Designing an antibody Fv against Elongin-B

Target, Elongin-B: NTSQDVFLMIRRHKTTIFTDAKESSTVYELKRIVEGILKRPPEEQRLYKDDQLLEDTKTLGDCGFTSQTARPQAPATVGLALRTA

Starting Fv, numbered sequentially along each chain: VH: EVQLQESGPSLVKPSQTLSLTCSVTGDSITRFEWSWIRKFPGNKLEYMGYILLGGDTYYHPSLKSRISITRDTSKNQYYLQLNSVTTEDTATYYCARGLLDYWGQGTSVTVSS VL: DIVLTQSPATLSVTPGDSVSLSCRASQSVNSLLHWYQQKSHESPRLLIKYASQRVSGIPSRFSGSGSGTDFTLSINSVETEDFGMYFCQQSNTRNPTFGGGTKLEIK

Predicted structure:
Amino acid sequence: NTSQDVFLMIRRHKTTIFTDAKESSTVYELKRIVEGILKRPPEEQRLYKDDQLLEDTKTLGDCGFTSQTARPQAPATVGLALRTA
Amino acid sequence: EVQLQESGPSLVKPSQTLSLTCSVTGDSITRFEWSWIRKFPGNKLEYMGYILLGGDTYYHPSLKSRISITRDTSKNQYYLQLNSVTTEDTATYYCARGLLDYWGQGTSVTVSS
Amino acid sequence: DIVLTQSPATLSVTPGDSVSLSCRASQSVNSLLHWYQQKSHESPRLLIKYASQRVSGIPSRFSGSGSGTDFTLSINSVETEDFGMYFCQQSNTRNPTFGGGTKLEIK
């Protein structure tokens, strides 16, 4: 079947980005979406679920973001930290 | 474009079961969550319940004993069943998608002897 | 249940006025608070999602603010097509709820 959507709140300090992605998308692909919004390349981004650093090659589903829990009415939180170049 | 259309009876007798259908076009019902909302006389809205992508359902606590939301993915339809209706169930019933960004046009249901 | 209290219940204004509609939650709903408009004989229309994000196609005169328990929908320079009911709705719990609504009417 076609991969389902997950709805996310990507948070850094007091900044929140609301976006959606495919459950089958990789963490790296999510970093590319963040790059389009914040203009910071994936290499400068670290994404977290709770306190766990997310690996670029894992899918969002593998990281625990599913269409059942990352819902449009109740998006799941992804932490974001940025490094200096 | 996504479109939702409610259908069902406009008049139901007390103690009977109200059954409504939401027909969805332009989207697959397996890709989103789908809700039933009703508006009472006096412009009050009630979020009745919803069905998630995987088929799990959640219902308003006051309705939990008599409400059922189901779906038929082959027909791209989902359904509301409300048992043991009273005149207090008279309302306009709406189906809606996801973050309630698409709504049906609504169907008026009167519960009366 | 999370109770959403909207005030005022009715707001009478002249086109061109700027207005603010209040929604207060009985406990925190974080930013999972959404605003809908419903005109006579129409279905509700989503205006603002996640407290402050205007939905595509909604005029820029509509804006939302707030987090936690206190939320505001603002309409700059009300137009004649803006009259109708406005509802807030929270989705922070598995039992989403609507506020009682504010009627925006012409003075």
């Amino acid at each position: 079947n076609t991969s389902q959507d997950v709805f996310l709140m990507i948070r850094r300090h007091k900044t929140t980005i609301f976006t959606d992605a495919k459950e089958s998308s990789t963490v790296y692909e999510l970093k590319r979406i963040v790059e389009g919004i914040l203009k910071r390349p994936p290499e400068e981004q670290r994404l977290y679920k709770d306190d766990q650093l997310l690996e670029d090659t894992k899918t969002l589903g593998d990281c625990g973001f599913t269409s059942q829990t990352a819902r449009p009415q109740a998006p799941a939180t992804v932490g974001l930290a940025l490094r200096t170049a | 474009e996504v479109q939702l259309q409610e259908s069902g009876p406009s008049l139901v007798k007390p103690s009977q079961t109200l059954s409504l259908t939401c027909s969805v076009t332009g989207d697959s019902i397996t890709r989103f969550e789908w809700s039933w909302i009703r508006k009472f006389p006096g412009n009050k809205l009630e979020y009745m319940g919803y069905i998630l992508l995987g088929g799990d359902t959640y219902y308003h606590p006051s309705l939990k004993s008599r409400i059922s939301i189901t779906r038929d993915t082959s027909k791209n339809q989902y359904y509301l069943q409300l048992n043991s209706v009273t005149t207090e169930d008279t309302a306009t019933y709406y189906c809606a998608r996801g973050l309630l960004d698409y709504w049906g046009q609504g169907t008026s249901v009167t519960v009366s002897s | 249940d999370i109770v959403l209290t909207q005030s005022p219940a009715t707001l009478s204004v002249t086109p061109g006025d700027s207005v603010s509609l209040s929604c207060r939650a009985s406990q925190s709903v974080n930013s999972l608070l959404h605003w809908y408009q419903q005109k006579s004989h129409e279905s509700p229309r989503l205006l603002i999602k996640y407290a402050s994000q205007r939905v595509s196609g909604i005029p820029s005169r509509f804006s939302g603010s707030g987090s936690g328990t206190d939320f505001t929908l603002s309409i700059n320079s009300v137009e004649t097509e803006d009259f109708g009911m406005y509802f807030c709705q929270q989705s922070n719990t598995r039992n989403p709820t609507f506020g009682g609504g504010t009627k925006l009417e012409i003075k």

All structures and outcomes here were computer predictions, with binding judged by how a model scored the interface rather than by experiment.

1. Light S91F ranked worse than the starting design, which remained the incumbent. The serine, in CDR-L3, had rested against target Q73 and hydrogen-bonded to its backbone. With phenylalanine, the model could not place the antibody reliably, perhaps because the ring needed more room than this spot offered.

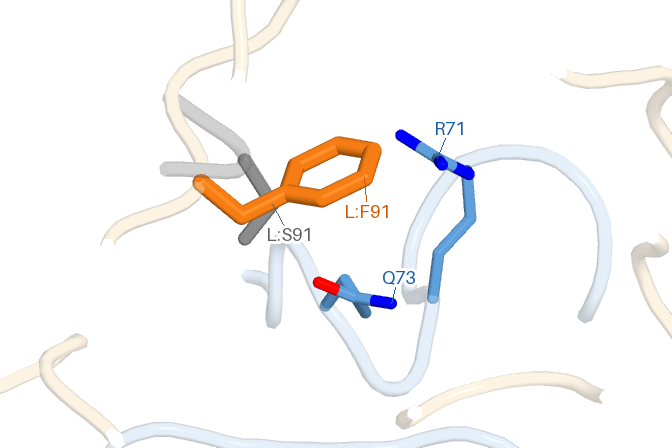
Light S91F near target R71 and Q73, with the old side chain in gray, the new one in orange and target residues in blue. Each close-up shows one of several predicted models, with close polar atoms joined by dashes; the text goes by what most predictions agree on, which may be fewer bonds.

2. Heavy E33L scored far below the incumbent. This CDR-H1 glutamate had formed a salt bridge with target R71 and lain against target P72. Leucine is similar in size but uncharged, so the mutant's lack of a dependable binding mode suggested that the charge pair was an anchor.

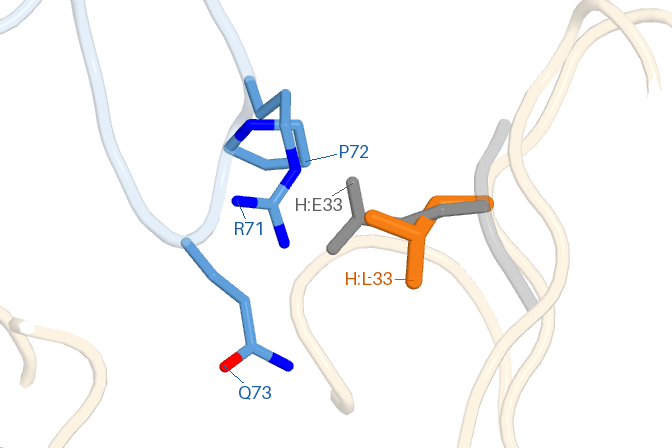
Heavy E33L, overlaid on the earlier design's pose, with target R71, P72 and Q73.

3. Heavy T30V + light S91F ranked far worse, with no trustworthy placement. Heavy T30, in CDR-H1, had hydrogen-bonded to target Q4 through its backbone. The drop exceeded that for light S91F alone, hinting at an added cost from valine, although the contacts did not explain it, since valine has the same backbone groups.

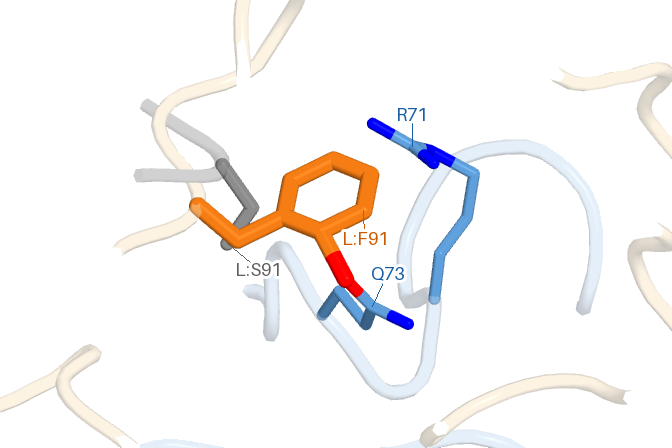
Light S91F beside target R71 and Q73.

4. Heavy R31K scored about level with the incumbent and was not kept. The CDR-H1 arginine had sat near target K22, another positive charge, while the lysine only grazed target T2 and Q4. Neither side chain appeared to contribute much.

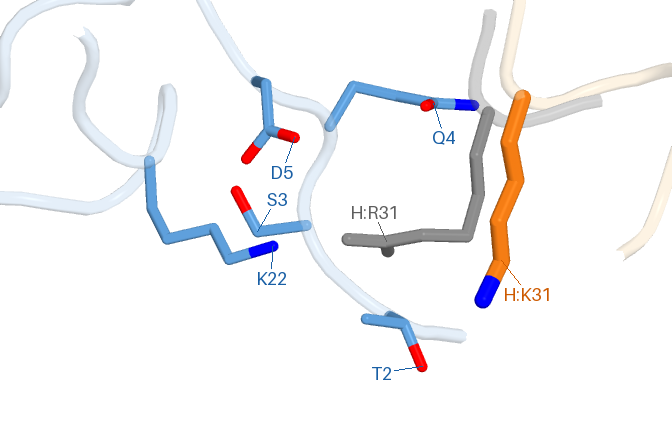
Heavy R31K with target T2, Q4 and K22.

5. With heavy R31H + light S91H, the modelled interface deteriorated sharply, and no convincing complex emerged. The first substitution removed the arginine near target K22, and the second replaced the serine bonded to target Q73. A ring at light 91 may again have caused crowding, but neither histidine was tested alone.

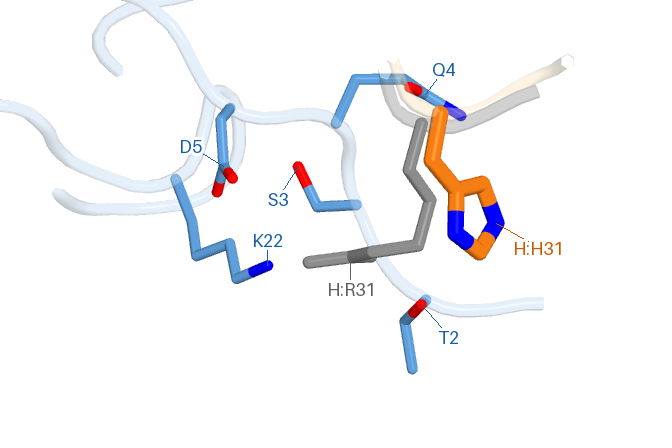
Heavy R31H with target Q4, D5 and K22.

6. Heavy G54N + heavy L99G ranked far better and became the incumbent. In CDR-H2, asparagine settled against target Q68, which glycine had hardly reached. In CDR-H3, leucine's packing against target P72 and Q73 gave way to a hydrogen bond from the new glycine's backbone to Q73. Target Q73 also gained a bond to light Y36 while losing those to heavy Y47 and G98. Heavy E33 and Y50 gained packing against target R71, and light Q53 lost its contact with target F18. Removing the leucine may have let target Q73 seat better between the chains, though either substitution could have driven the gain.

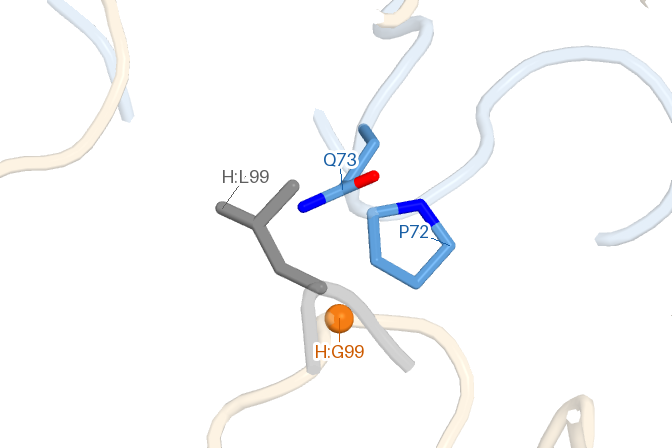
Heavy L99G next to target P72 and Q73.

7. Light H34Q left the ranking essentially unchanged, so the histidine stayed. Both residues at this CDR-L1 position lay against target Q73, suggesting that either medium-sized polar side chain could fill the space.

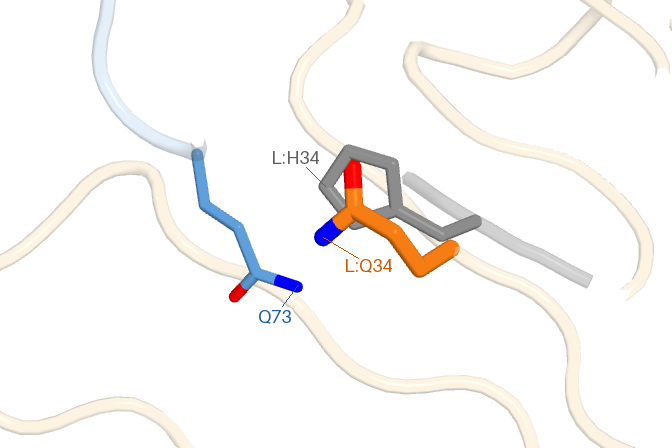
Light H34Q beside target Q73.

8. Heavy E33I + heavy G99L was far inferior by the score, and its position on the target was uncertain. Isoleucine could not keep the salt bridge to target R71, and leucine restored bulk where glycine had bonded to target Q73. The result echoed heavy E33L, but the two effects could not be separated.

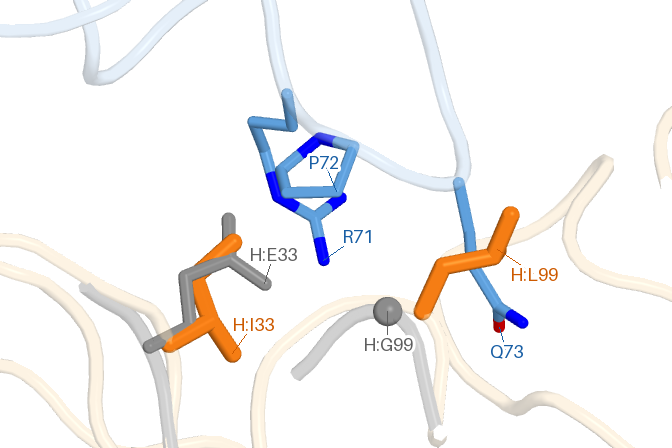
Heavy E33I + heavy G99L, overlaid on the earlier design's pose, with target R71, P72 and Q73.

9. Heavy G99P scored far below the incumbent. Proline kept the backbone hydrogen bond to target Q73 and added packing against target P72. Heavy Y50 also gained a hydrogen bond to target R71, and heavy L100 met target Q73. These contacts did not account for the loss. Proline's rigid ring may have strained a loop that glycine left flexible; more contacts need not mean a better interface.

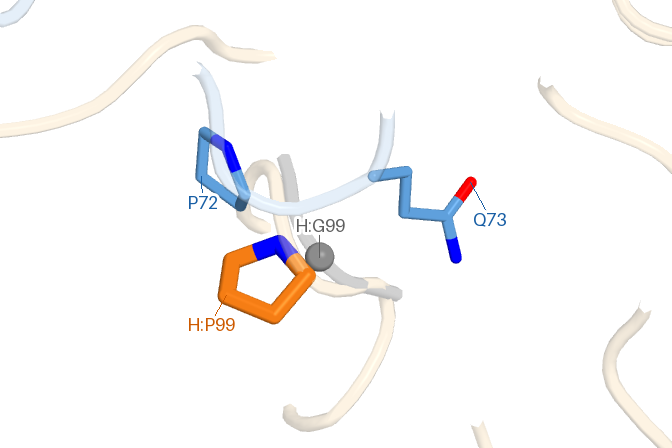
Heavy G99P with target P72 and Q73.

10. Heavy L53T improved the modelled interface and was carried forward. The CDR-H2 leucine had leaned on target Q4 and S67, whereas threonine stayed against S67 and hydrogen-bonded to both target S67 and Q68. A small side chain bearing a hydroxyl probably suited this polar loop better than a hydrocarbon did.

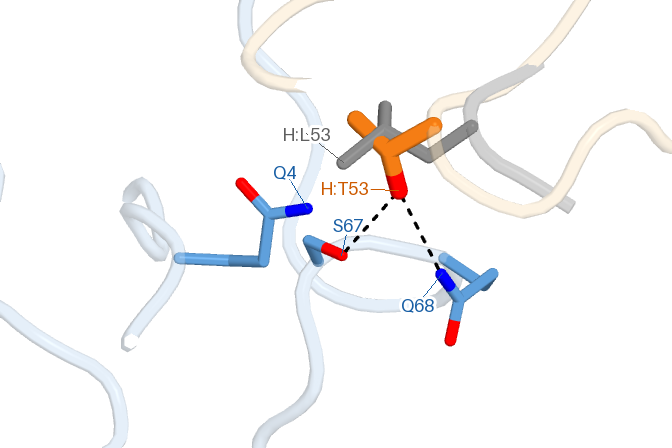
Heavy L53T among target Q4, S67 and Q68.

11. Light Q89L ranked far worse than the new incumbent. The CDR-L3 glutamine had hydrogen-bonded to target Q73. Leucine made no lasting contact with the target, and the antibody docked differently, suggesting that the amide had helped hold the original arrangement.

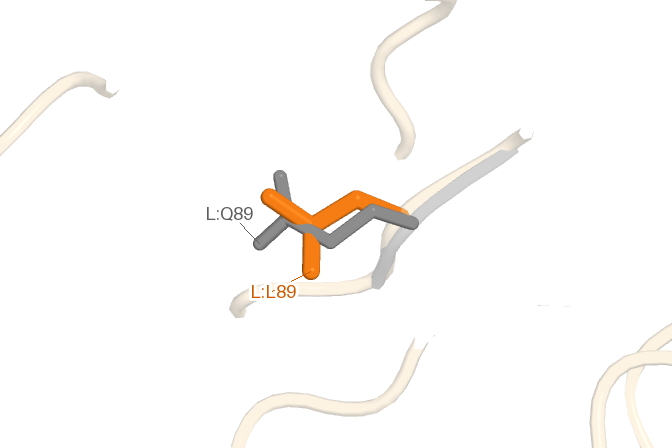
Light Q89L, with the old binder overlaid on the new pose and no target residue near enough to draw.

12. Heavy N54E + light Y50I made the modelled interface deteriorate greatly. The glutamate stayed against target Q68 and added a hydrogen bond to it. In CDR-L2, tyrosine had covered target F18 and P75 and bonded to the backbone of target P72, but isoleucine reached only P75. Heavy L52 also lost its packing against target R71, and heavy T53 lost its packing against target S67 and its bond to Q68. Losing the tyrosine's ring and hydroxyl was a plausible cause, though the new charge could have contributed.

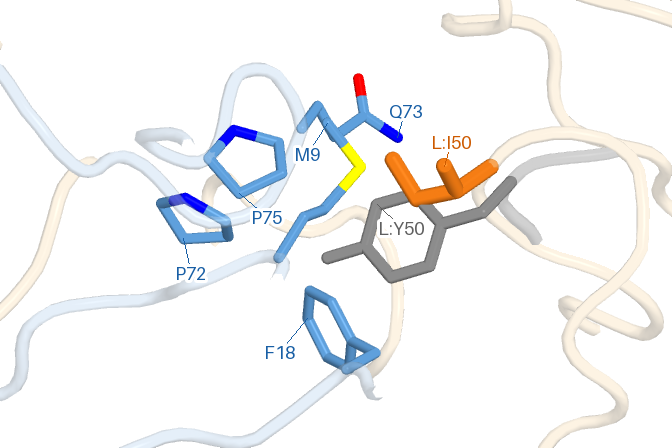
Light Y50I with target F18, P72 and P75.

13. Heavy T53K + light S91V scored far below the incumbent and gave no reliable docking. Both substitutions removed a small hydroxyl-bearing residue, one bonded to target S67 and Q68 and the other to target Q73. The long lysine, the branched valine or both may have fitted poorly.

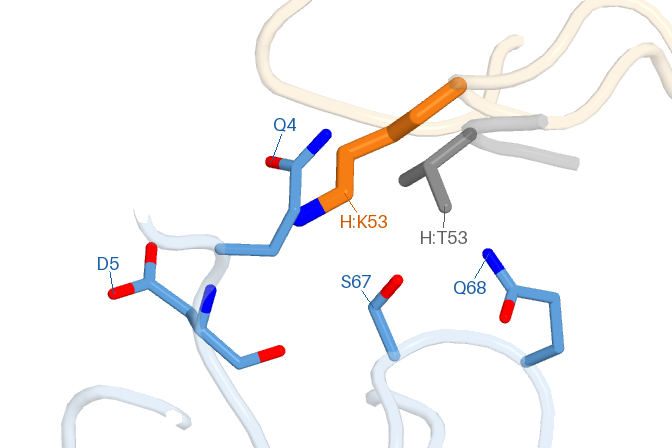
Heavy T53K, overlaid on the earlier design's pose, with target Q4, S67 and Q68.

14. Light S91G + light N92M was superior by the score and became the incumbent. Glycine gave up serine's hydrogen bond and only brushed target R71, Q73 and A74. Next door in CDR-L3, methionine lightly touched target Q73 and A74, where asparagine had made no consistent contact. Light L32 gained packing against target F18. Neither substitution could be credited alone, but the serine's bond was dispensable here, which supported crowding as the trouble with larger residues at light 91.

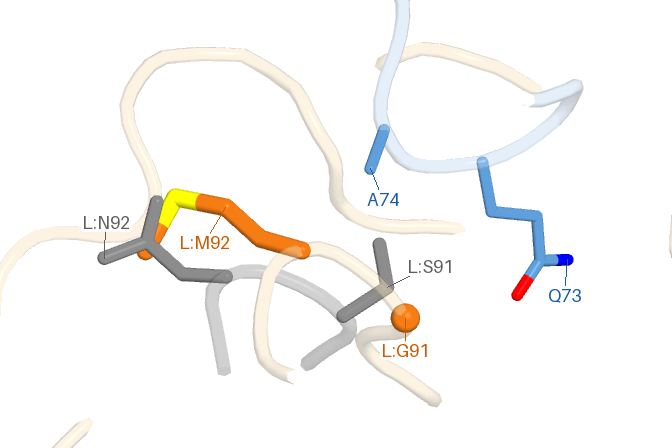
Light S91G + light N92M beside target Q73 and A74.

15. Heavy N54R + light L32K ranked far worse, leaving the model unsure of the complex. The asparagine had rested on target Q68, and the CDR-L1 leucine on target F18 and P75. Lysine's charge was probably a poor match for that nonpolar patch, although the bulky arginine may also have hurt.

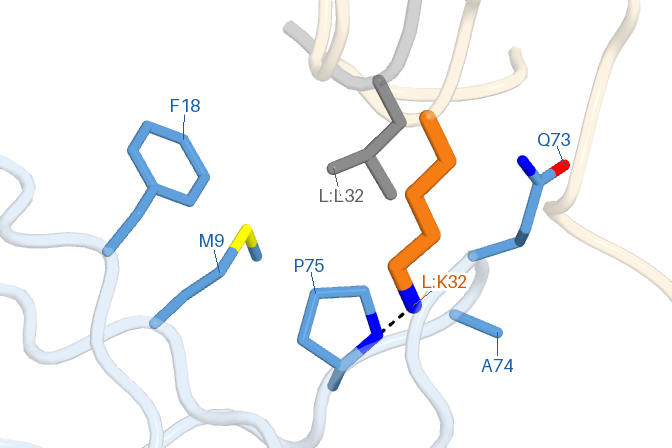
Light L32K near target M9, F18 and P75.

16. Heavy Y50R was far inferior by the score, and the incumbent stood. The CDR-H2 tyrosine had lain against target R71. The mutant had no credible placement, possibly because the new arginine repelled target R71 or competed with it for heavy E33.

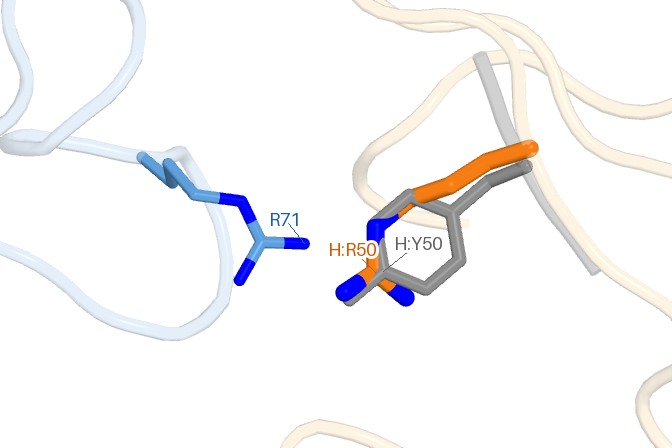
Heavy Y50R, overlaid on the earlier design's pose, with target R71.

The best design was mutant 14, which carried heavy L53T + G54N + L99G and light S91G + N92M. It ranked far better than the start, and its interface was predicted with confidence.

Final Fv: VH: EVQLQESGPSLVKPSQTLSLTCSVTGDSITRFEWSWIRKFPGNKLEYMGYILTNGDTYYHPSLKSRISITRDTSKNQYYLQLNSVTTEDTATYYCARGGLDYWGQGTSVTVSS VL: DIVLTQSPATLSVTPGDSVSLSCRASQSVNSLLHWYQQKSHESPRLLIKYASQRVSGIPSRFSGSGSGTDFTLSINSVETEDFGMYFCQQGMTRNPTFGGGTKLEIK

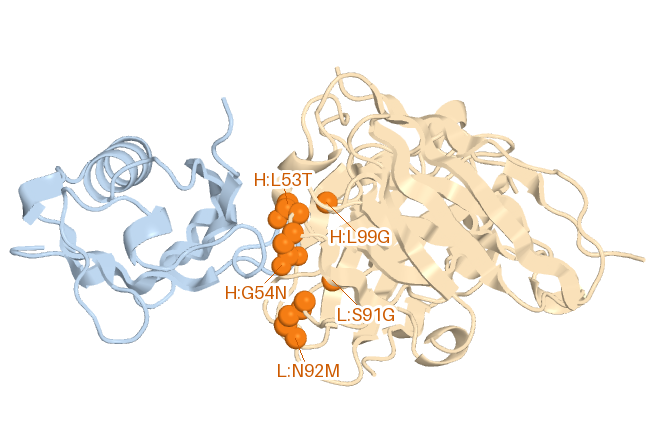
The whole final complex, with the target in pale blue, the binder in pale orange and side chains that differ from the start as orange spheres.

The predictions favored a binder built around the target loop from R71 to P75. Target R71 was best met by an acidic residue at heavy 33 and an aromatic one at heavy 50. Target Q73 took hydrogen bonds from light Q89, light Y36 and the backbone of heavy G99, with histidine or glutamine equally acceptable at light 34. Small residues were favored around it: glycine at heavy 99, and at light 91 either serine or, alongside light M92, glycine.

On the flanks, the predictions favored matching the local chemistry. Target S67 and Q68 suited compact, neutral polar residues such as heavy T53 and N54, while the nonpolar target F18 and P75 suited light L32 and Y50. The clearest things to avoid were a hydrophobic replacement for heavy E33 or light Q89, proline at heavy 99, arginine at heavy 50 and bulk at light 91. Charges at heavy 53, heavy 54 or light 32, and loss of the light Y50 ring, also looked unfavorable, though that evidence came only from paired substitutions.